# Reshaping a nanobody against ribonuclease VapC

How can a binder cover a greasy patch while also satisfying the exposed backbone beside it? This site on ribonuclease VapC, from the Terrabacteria group, posed both problems: leucines, a proline and a phenylalanine offered nonpolar surface, while a nearby strand and loop offered peptide groups for hydrogen bonding.

Target sequence: MADLLVDTDVFVDHLRGHRSLTVGSDRLFYSTITRAELFAGRATQEDAVRLLLSPFAEVGVDRAIAERAGRLRRELAILLPDALIAATALERQLTLVTRNVGDFAPIPDLAVRQPD

Starting nanobody: QVQLVESGGGSVQAGGSLRLSCAASGSSLNKYIVGWFRQAPGKEREGVAALLVAVGFSYYADSVKGRFTVSLDNAKNTVYLQMNSLKPEDTALYYCAAVPPRPGAQLRSEYYDYWGQGTQVTVSA

Backbone model:
């Protein structure tokens, strides 16, 4: 049973009409970076975002996550938001759920799967 | 506060379909995540599907993906579980449950506060 960190694009897809996530008995998490990205949306309904995230457990960026993200960005030239999300998954031993597998493919030891 | 009554259980042959209903009273289901759980004799209760009602986000266990669909009839304050392509291993007592949305609630029964009494589904070979 893998615990999952759900990336921003999965939630964006739902807000645009995609409505399901296939899970086993997994625990589901999201990063505060994802919360920030969802709130930055131009057509954001903030109460809908709050409700959508409410059954997921939130993970903040602590020192360990921040330092690992910085190393990932330096070594792999990935964008800082993606580095922070990947570092969160690595530090918490979570499998990242994203449609955007290619952006995360260079990251060693990161487990990645698609949402359906 | 919310009361839940399941219906629609019964016996069906493998490959058949059933639709379970979870009718709610006392509160609007829009305040809740509604989950469907099942328990076969000698087995632990397991989550099957769930719906975060207010935003329409749904969750499915791997074992029922593509076969089961959860939906809402808001006018009737009722959540449905459409079960297609039924297999003998789907035989179980099915429960609906509700909880205000909170971390961990999706398919994990220990997080749910309000429960129906269950409806039996029996799938024969």
């Amino acid at each position: 049973m893998a615990d999952l960190l759900v990336d921003t694009d999965v939630f964006v897809d739902h807000l645009r009409g995609h409505r399901s996530l296939t899970v086993g008995s997994d625990r589901l998490f999201y990063s505060t970076i994802t919360r920030a990205e969802l709130f930055a949306g131009r057509a954001t309904q903030e109460d809908a975002v709050r409700l959508l995230l409410s059954p997921f457990a939130e993970v903040g960026v602590d020192r360990a996550i921040a330092e690992r993200a910085g190393r990932l960005r330096r070594e792999l030239a990935i964008l800082l938001p993606d580095a922070l999300i990947a570092a969160t998954a690595l530090e918490r031993q979570l499998t990242l759920v994203t449609r955007n597998v290619g952006d995360f493919a260079p990251i060693p030891d990161l487990a990645v799967r698609q949402p359906d | 506060q919310v009361q839940l009554v399941e219906s629609g259980g019964g016996s069906v042959q493998a490959g058949g379909s059933l639709r379970l209903s979870c009718a709610a009273s006392g509160s609007s289901l829009n305040k809740y995540i509604v989950g469907w759980f099942r328990q076969a004799p000698g087995k632990e209760r397991e989550g099957v599907a769930a719906l975060l009602v207010a935003v329409g986000f749904s969750y499915y266990a791997d074992s029922v993906k593509g076969r089961f669909t959860v939906s809402l009839d808001n006018a009737k304050n009722t959540v449905y579980l459409q079960m297609n392509s039924l297999k003998p291993e789907d035989t179980a007592l099915y429960y609906c449950a509700a909880v205000p949305p909170r971390p961990g609630a999706q398919l994990r029964s220990e997080y749910y506060d309000y429960w129906g009494q269950g409806t039996q589904v029996t799938v024969s070979a």

Residues are numbered sequentially along each chain, not by an antibody scheme. All structures and binding effects here were computed, and only experiments could confirm them.

In the starting model, the binder's CDR2 lay against target Leu51, Leu52 and Phe56. Binder Ser58 and Tyr60 paired with the target backbone at Leu21, and CDR3 reached across target Pro55. Each variant was compared with the reference, meaning the best design up to that point.

## G56Q and A105P

With G56Q in CDR2 and A105P in CDR3, the variant scored above the starting design and became the reference. Binder Gln56 only grazed target His14, as glycine had, while position 105 shifted from the fringe of target Pro55 toward Ser25 and Asp26. Binder Arg108 no longer sat close to the like-charged target Arg27, though binder Gln106 lost its contact with target Leu28. A stiffer loop or less repulsion may have helped, but neither swap was tested alone.

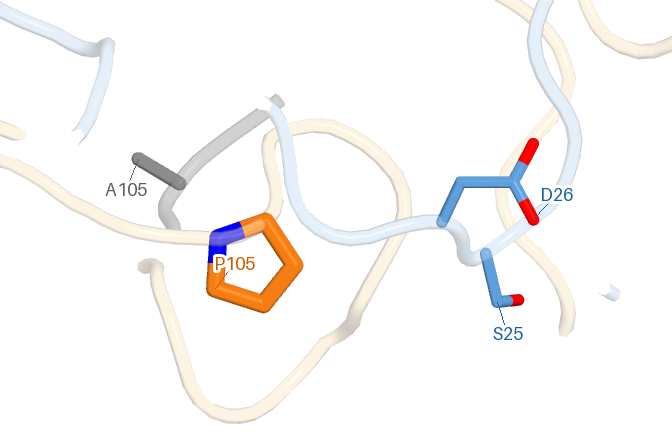
A105P near target Ser25 and Asp26, with the old binder overlaid on the new pose; old side chains are gray, new ones orange and target residues blue. Only one of the repeated predictions is pictured each time, with dashes for its possible hydrogen bonds; the discussion ignores those that don't recur across predictions.

## V55I

Predicted binding was weaker with V55I in CDR2, and the swap was dropped. Isoleucine rested on target Leu51 and Leu52 as valine had, but the backbone hydrogen bond to target His14 disappeared. Binder Leu52 also lost contact with target Leu52. The extra carbon probably pushed the loop out of position.

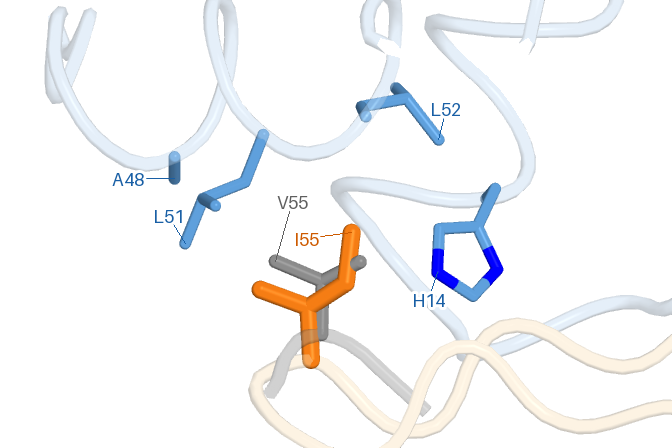
V55I among target His14, Ala48, Leu51 and Leu52.

## F57Y and L107Y

Combining F57Y in CDR2 with L107Y in CDR3 was predicted to be strongly deleterious, so the reference stood. Binder Phe57 had nestled among target His14, Leu21, Leu52 and Phe56, and binder Leu107 had covered target Val23. The variant could not be placed reliably on the target. A hydroxyl in the mostly nonpolar pocket or a bulky ring at 107 could each have been responsible.

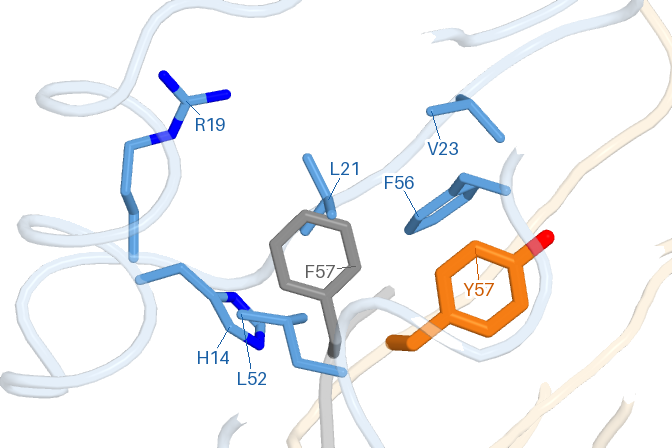
F57Y with target His14, Leu21, Leu52 and Phe56.

## S58P and P101F

The variant carrying S58P in CDR2 and P101F in CDR3 scored far below the reference and was discarded. Binder Ser58 had paired with the backbone of target Leu21, whereas binder Pro101 had merely brushed target Ser54. No trustworthy binding geometry emerged. Proline lacks an amide hydrogen and restricts the backbone, so it may have disrupted the pairing, although the large ring at 101 could also have interfered.

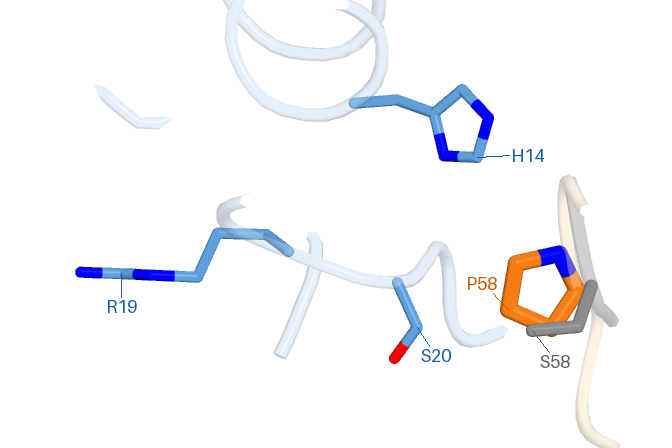
S58P near target His14, Arg19 and Ser20.

## A54G

A54G, in CDR2, was computed to be favorable and was carried forward. Both alanine and glycine made only marginal contact with target Leu51, but after the swap binder Leu52 packed against that residue. Removing a methyl group may have let the loop settle closer, showing how a swap can act through a neighbor.

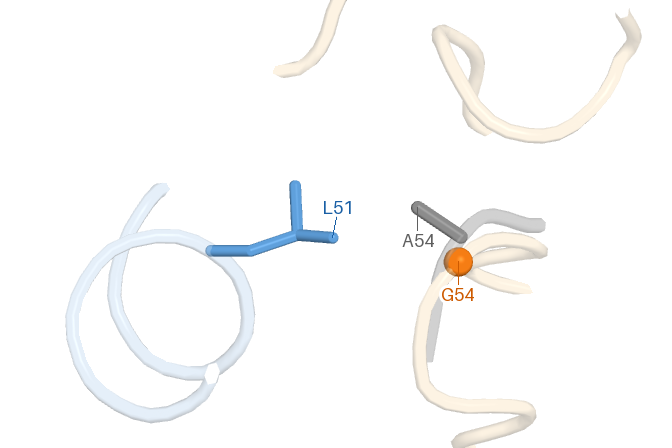
A54G beside target Leu51.

## G104T and Q106P

Two CDR3 swaps, G104T and Q106P, together gave stronger predicted binding and a new reference. Binder Gly104 and Gln106 had both hydrogen-bonded to the backbone of target Pro55, and those bonds were lost. Thr104 only skimmed Pro55, while Pro106 settled on target Leu28. Binder Tyr59 gained contact with target Leu21 and Val23, and binder Pro105 with target Arg27. The wider packing apparently outweighed the missing bonds.

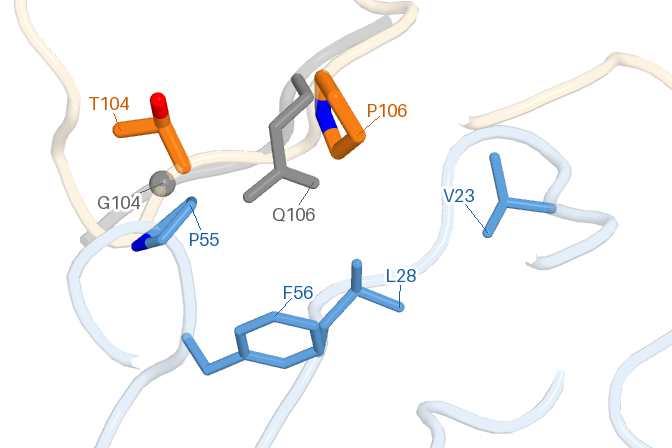
Q106P and G104T with target Val23, Leu28, Pro55 and Phe56.

## V55A and T104L

Pairing V55A in CDR2 with T104L in CDR3 was predicted to be beneficial, and both swaps entered the reference. Binder Ala55 gave up valine's contact with target Ala48 but kept the packing on Leu51 and Leu52 and the bond to His14. Binder Leu104 restored the backbone hydrogen bond to target Pro55 that threonine had lacked. That bond was a plausible source of the gain, though the swaps' contributions could not be separated.

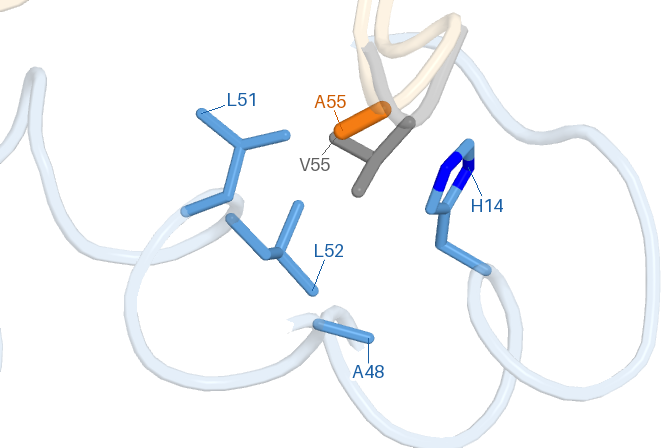
V55A among target His14, Ala48, Leu51 and Leu52.

## L52Y

On its own, L52Y in the binder's CDR2 scored far below the reference and was not kept. Tyrosine retained leucine's contacts with target Leu51, Leu52 and Pro55, and added hydrogen bonds to target Ser54 and the Leu51 backbone. Its neighbors suffered, however: binder Ile33 lost its packing and Leu104 its bond at target Pro55, and binder Ala55 came away from target Leu51. The ring seemed to wedge the surrounding interface apart.

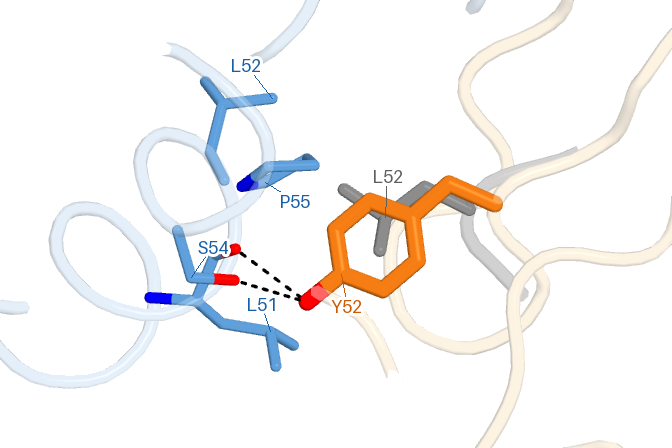
L52Y against target Leu51, Leu52, Ser54 and Pro55.

## P105K and P106Q

Replacing adjacent CDR3 prolines through P105K and P106Q was computed to be unfavorable, leaving the reference unchanged. Binder Lys105 kept proline's contact with target Arg27, added Asp26 and hydrogen-bonded to the Ser25 backbone. Binder Gln106, though, scarcely reached target Leu28, and binder Phe57 lost contact with target Phe56. The new polar contacts may not have repaid the lost nonpolar packing.

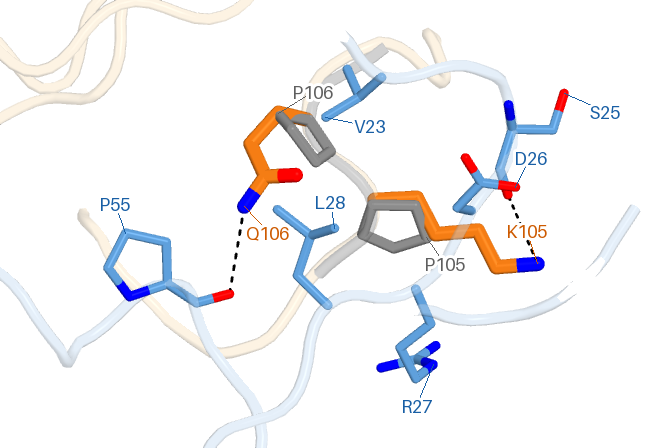
P105K and P106Q with target Ser25, Asp26, Arg27 and Leu28.

## S58L and R102S

Predicted binding weakened with S58L in CDR2 and R102S in CDR3, and neither was retained. Binder Leu58 preserved the backbone pairing with target Leu21 and added contact with Ser20. Binder Ser102, like arginine before it, stayed at the margin of target Ser54 and Pro55. Elsewhere, binder Arg108 gained a bond to the target's Ser25 backbone while binder Leu104 lost its bond to Pro55. These small trades did not clearly explain the decline.

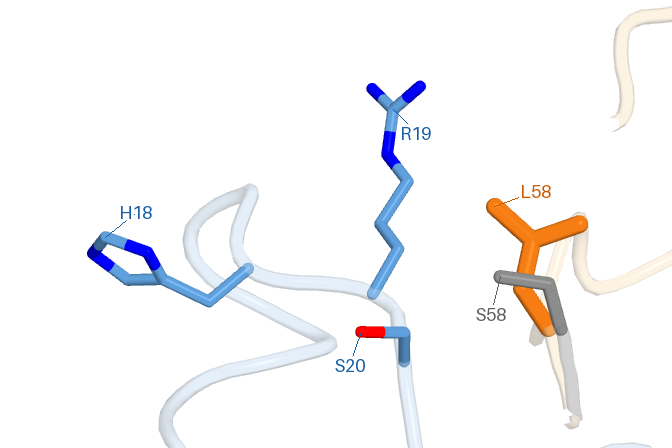
S58L near target His18, Arg19 and Ser20.

## Q56G and P106Q

Restoring two starting residues, by Q56G in CDR2 and P106Q in CDR3, produced a variant that scored below the reference and was set aside. Binder position 56 remained in faint contact with target His14 and His18. Binder Gln106 regained its bond to the target's Pro55 backbone but surrendered proline's packing on Leu28. This again suggested that 106 was better spent on a nonpolar contact, although glycine at 56 might have contributed.

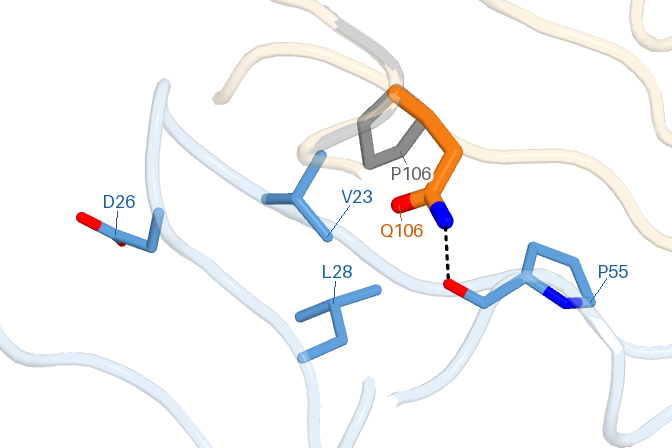
P106Q with target Val23, Asp26, Leu28 and Pro55.

## G54S and F57T

The CDR2 swaps G54S and F57T were together predicted to be highly deleterious and were rejected. The complex was too uncertain for new contacts to be read. Threonine could hardly fill the space that binder Phe57 had occupied among target His14, Leu21, Leu52 and Phe56. Serine also put a side chain back at binder position 54, beside target Leu51, so the cause remained ambiguous.

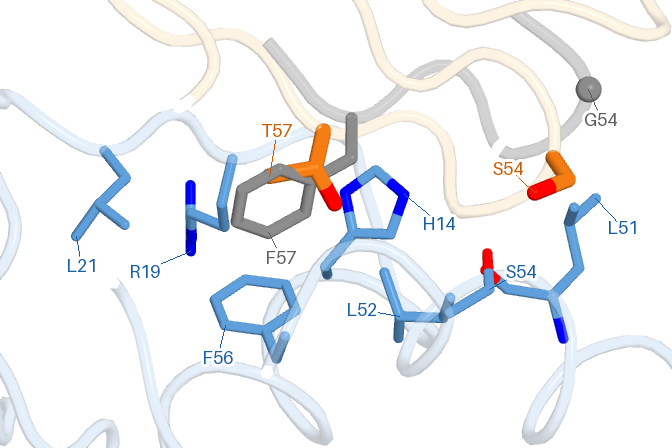
F57T and G54S overlaid on the earlier design's pose, with target His14, Leu21, Leu51, Leu52 and Phe56.

## Q56M and S58T

Q56M and S58T, both in CDR2, were predicted to be neutral as a pair, so the reference stayed. Binder Met56 leaned on target His18, which glutamine had only grazed, and binder Thr58 maintained serine's pairing with target Leu21. Position 58 seemed to work mainly through its backbone, and the added peripheral contact brought no evident net benefit.

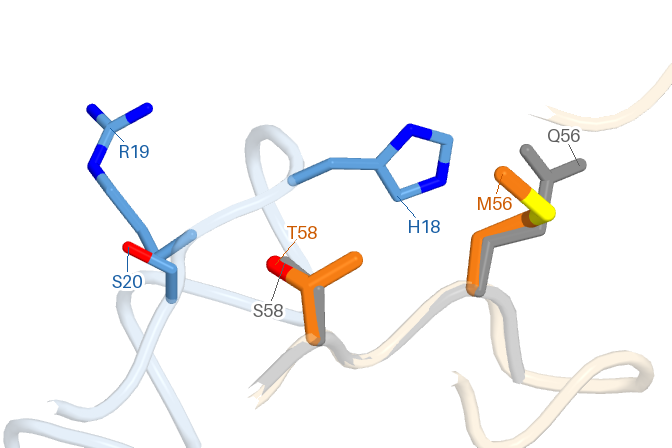
S58T and Q56M near target His18, Arg19 and Ser20.

## P101Y

Predicted binding was much weaker after the single CDR3 swap P101Y, which was dropped. Proline had lain at the edge of target Leu51 and Ser54. Tyrosine packed against Leu51, but binder Leu52 lost its own contact there. The ring may have displaced a better partner, or CDR3 may have needed proline to hold its shape. Either effect could also have applied to the earlier phenylalanine at 101.

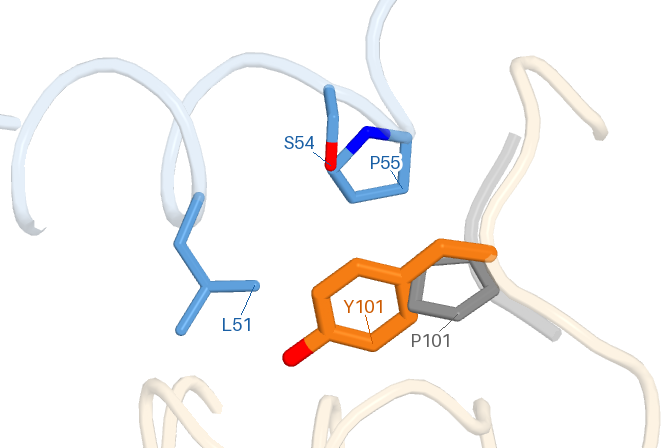
P101Y beside target Leu51, Ser54 and Pro55.

## P105K and P106V

With P105K and P106V in CDR3, the variant scored about level with the reference and did not replace it. Binder Lys105 lay along target Asp26 and Arg27, close to the arginine's positive charge, while binder Val106 touched target Val23 and Leu28 only lightly. Binder Phe57 lost contact with target Phe56, and binder Asp62 with target Thr22. The contacts did not explain why these losses were tolerated. Still, beside the same lysine, valine fared better than glutamine had, consistent with a nonpolar preference at 106.

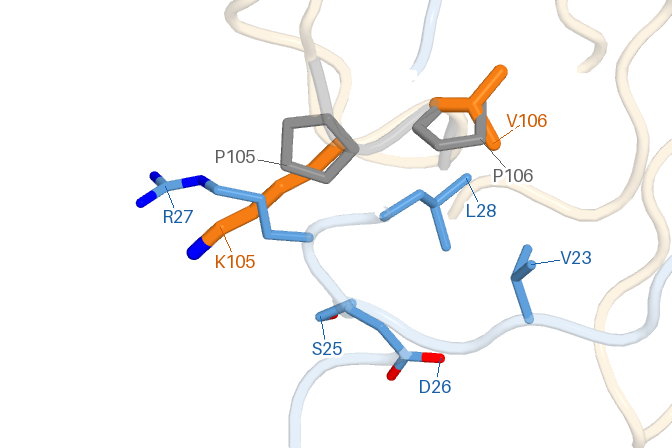
P105K and P106V with target Val23, Asp26, Arg27 and Leu28.

## The resulting design

The best design was the reference established by V55A and T104L. It carried A54G, V55A, G56Q, G104L, A105P and Q106P, scored far above the starting nanobody and had a confidently modelled interface.

Final sequence: QVQLVESGGGSVQAGGSLRLSCAASGSSLNKYIVGWFRQAPGKEREGVAALLVGAQFSYYADSVKGRFTVSLDNAKNTVYLQMNSLKPEDTALYYCAAVPPRPLPPLRSEYYDYWGQGTQVTVSA

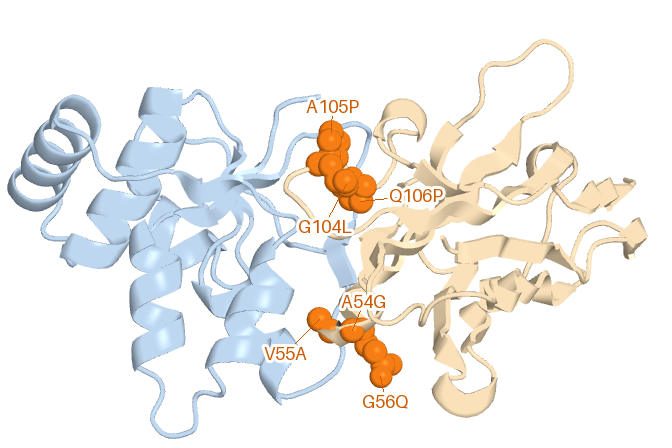
The final complex, with the target pale blue, the binder pale orange and side chains that differ from the start as orange spheres.

## What this target wants from a binder

The predictions favored closely fitted nonpolar side chains around an intact backbone pairing. Binder Leu52 and Phe57 covered the patch formed by target Leu51, Leu52, Pro55 and Phe56, with small residues preferred nearby: glycine at 54, and alanine or valine at 55, which preserved the bond to target His14. Binder positions 58 and 60 paired with the backbone around target Leu21 and Val23, and serine or threonine suited 58.

In CDR3, the models favored Leu104 with its backbone bond to target Pro55, a compact nonpolar residue at 106 facing target Leu28, and Leu107 over target Val23. Positions 56 and 105 appeared more permissive.

The predictions argued against aromatic rings at binder positions 52 and 101 and isoleucine at 55. Less certainly, since these came in paired swaps, they disfavored replacing Phe57 or placing proline at 58 or glutamine at 106. Above all, they discouraged new contacts gained at the expense of a neighbor's fit.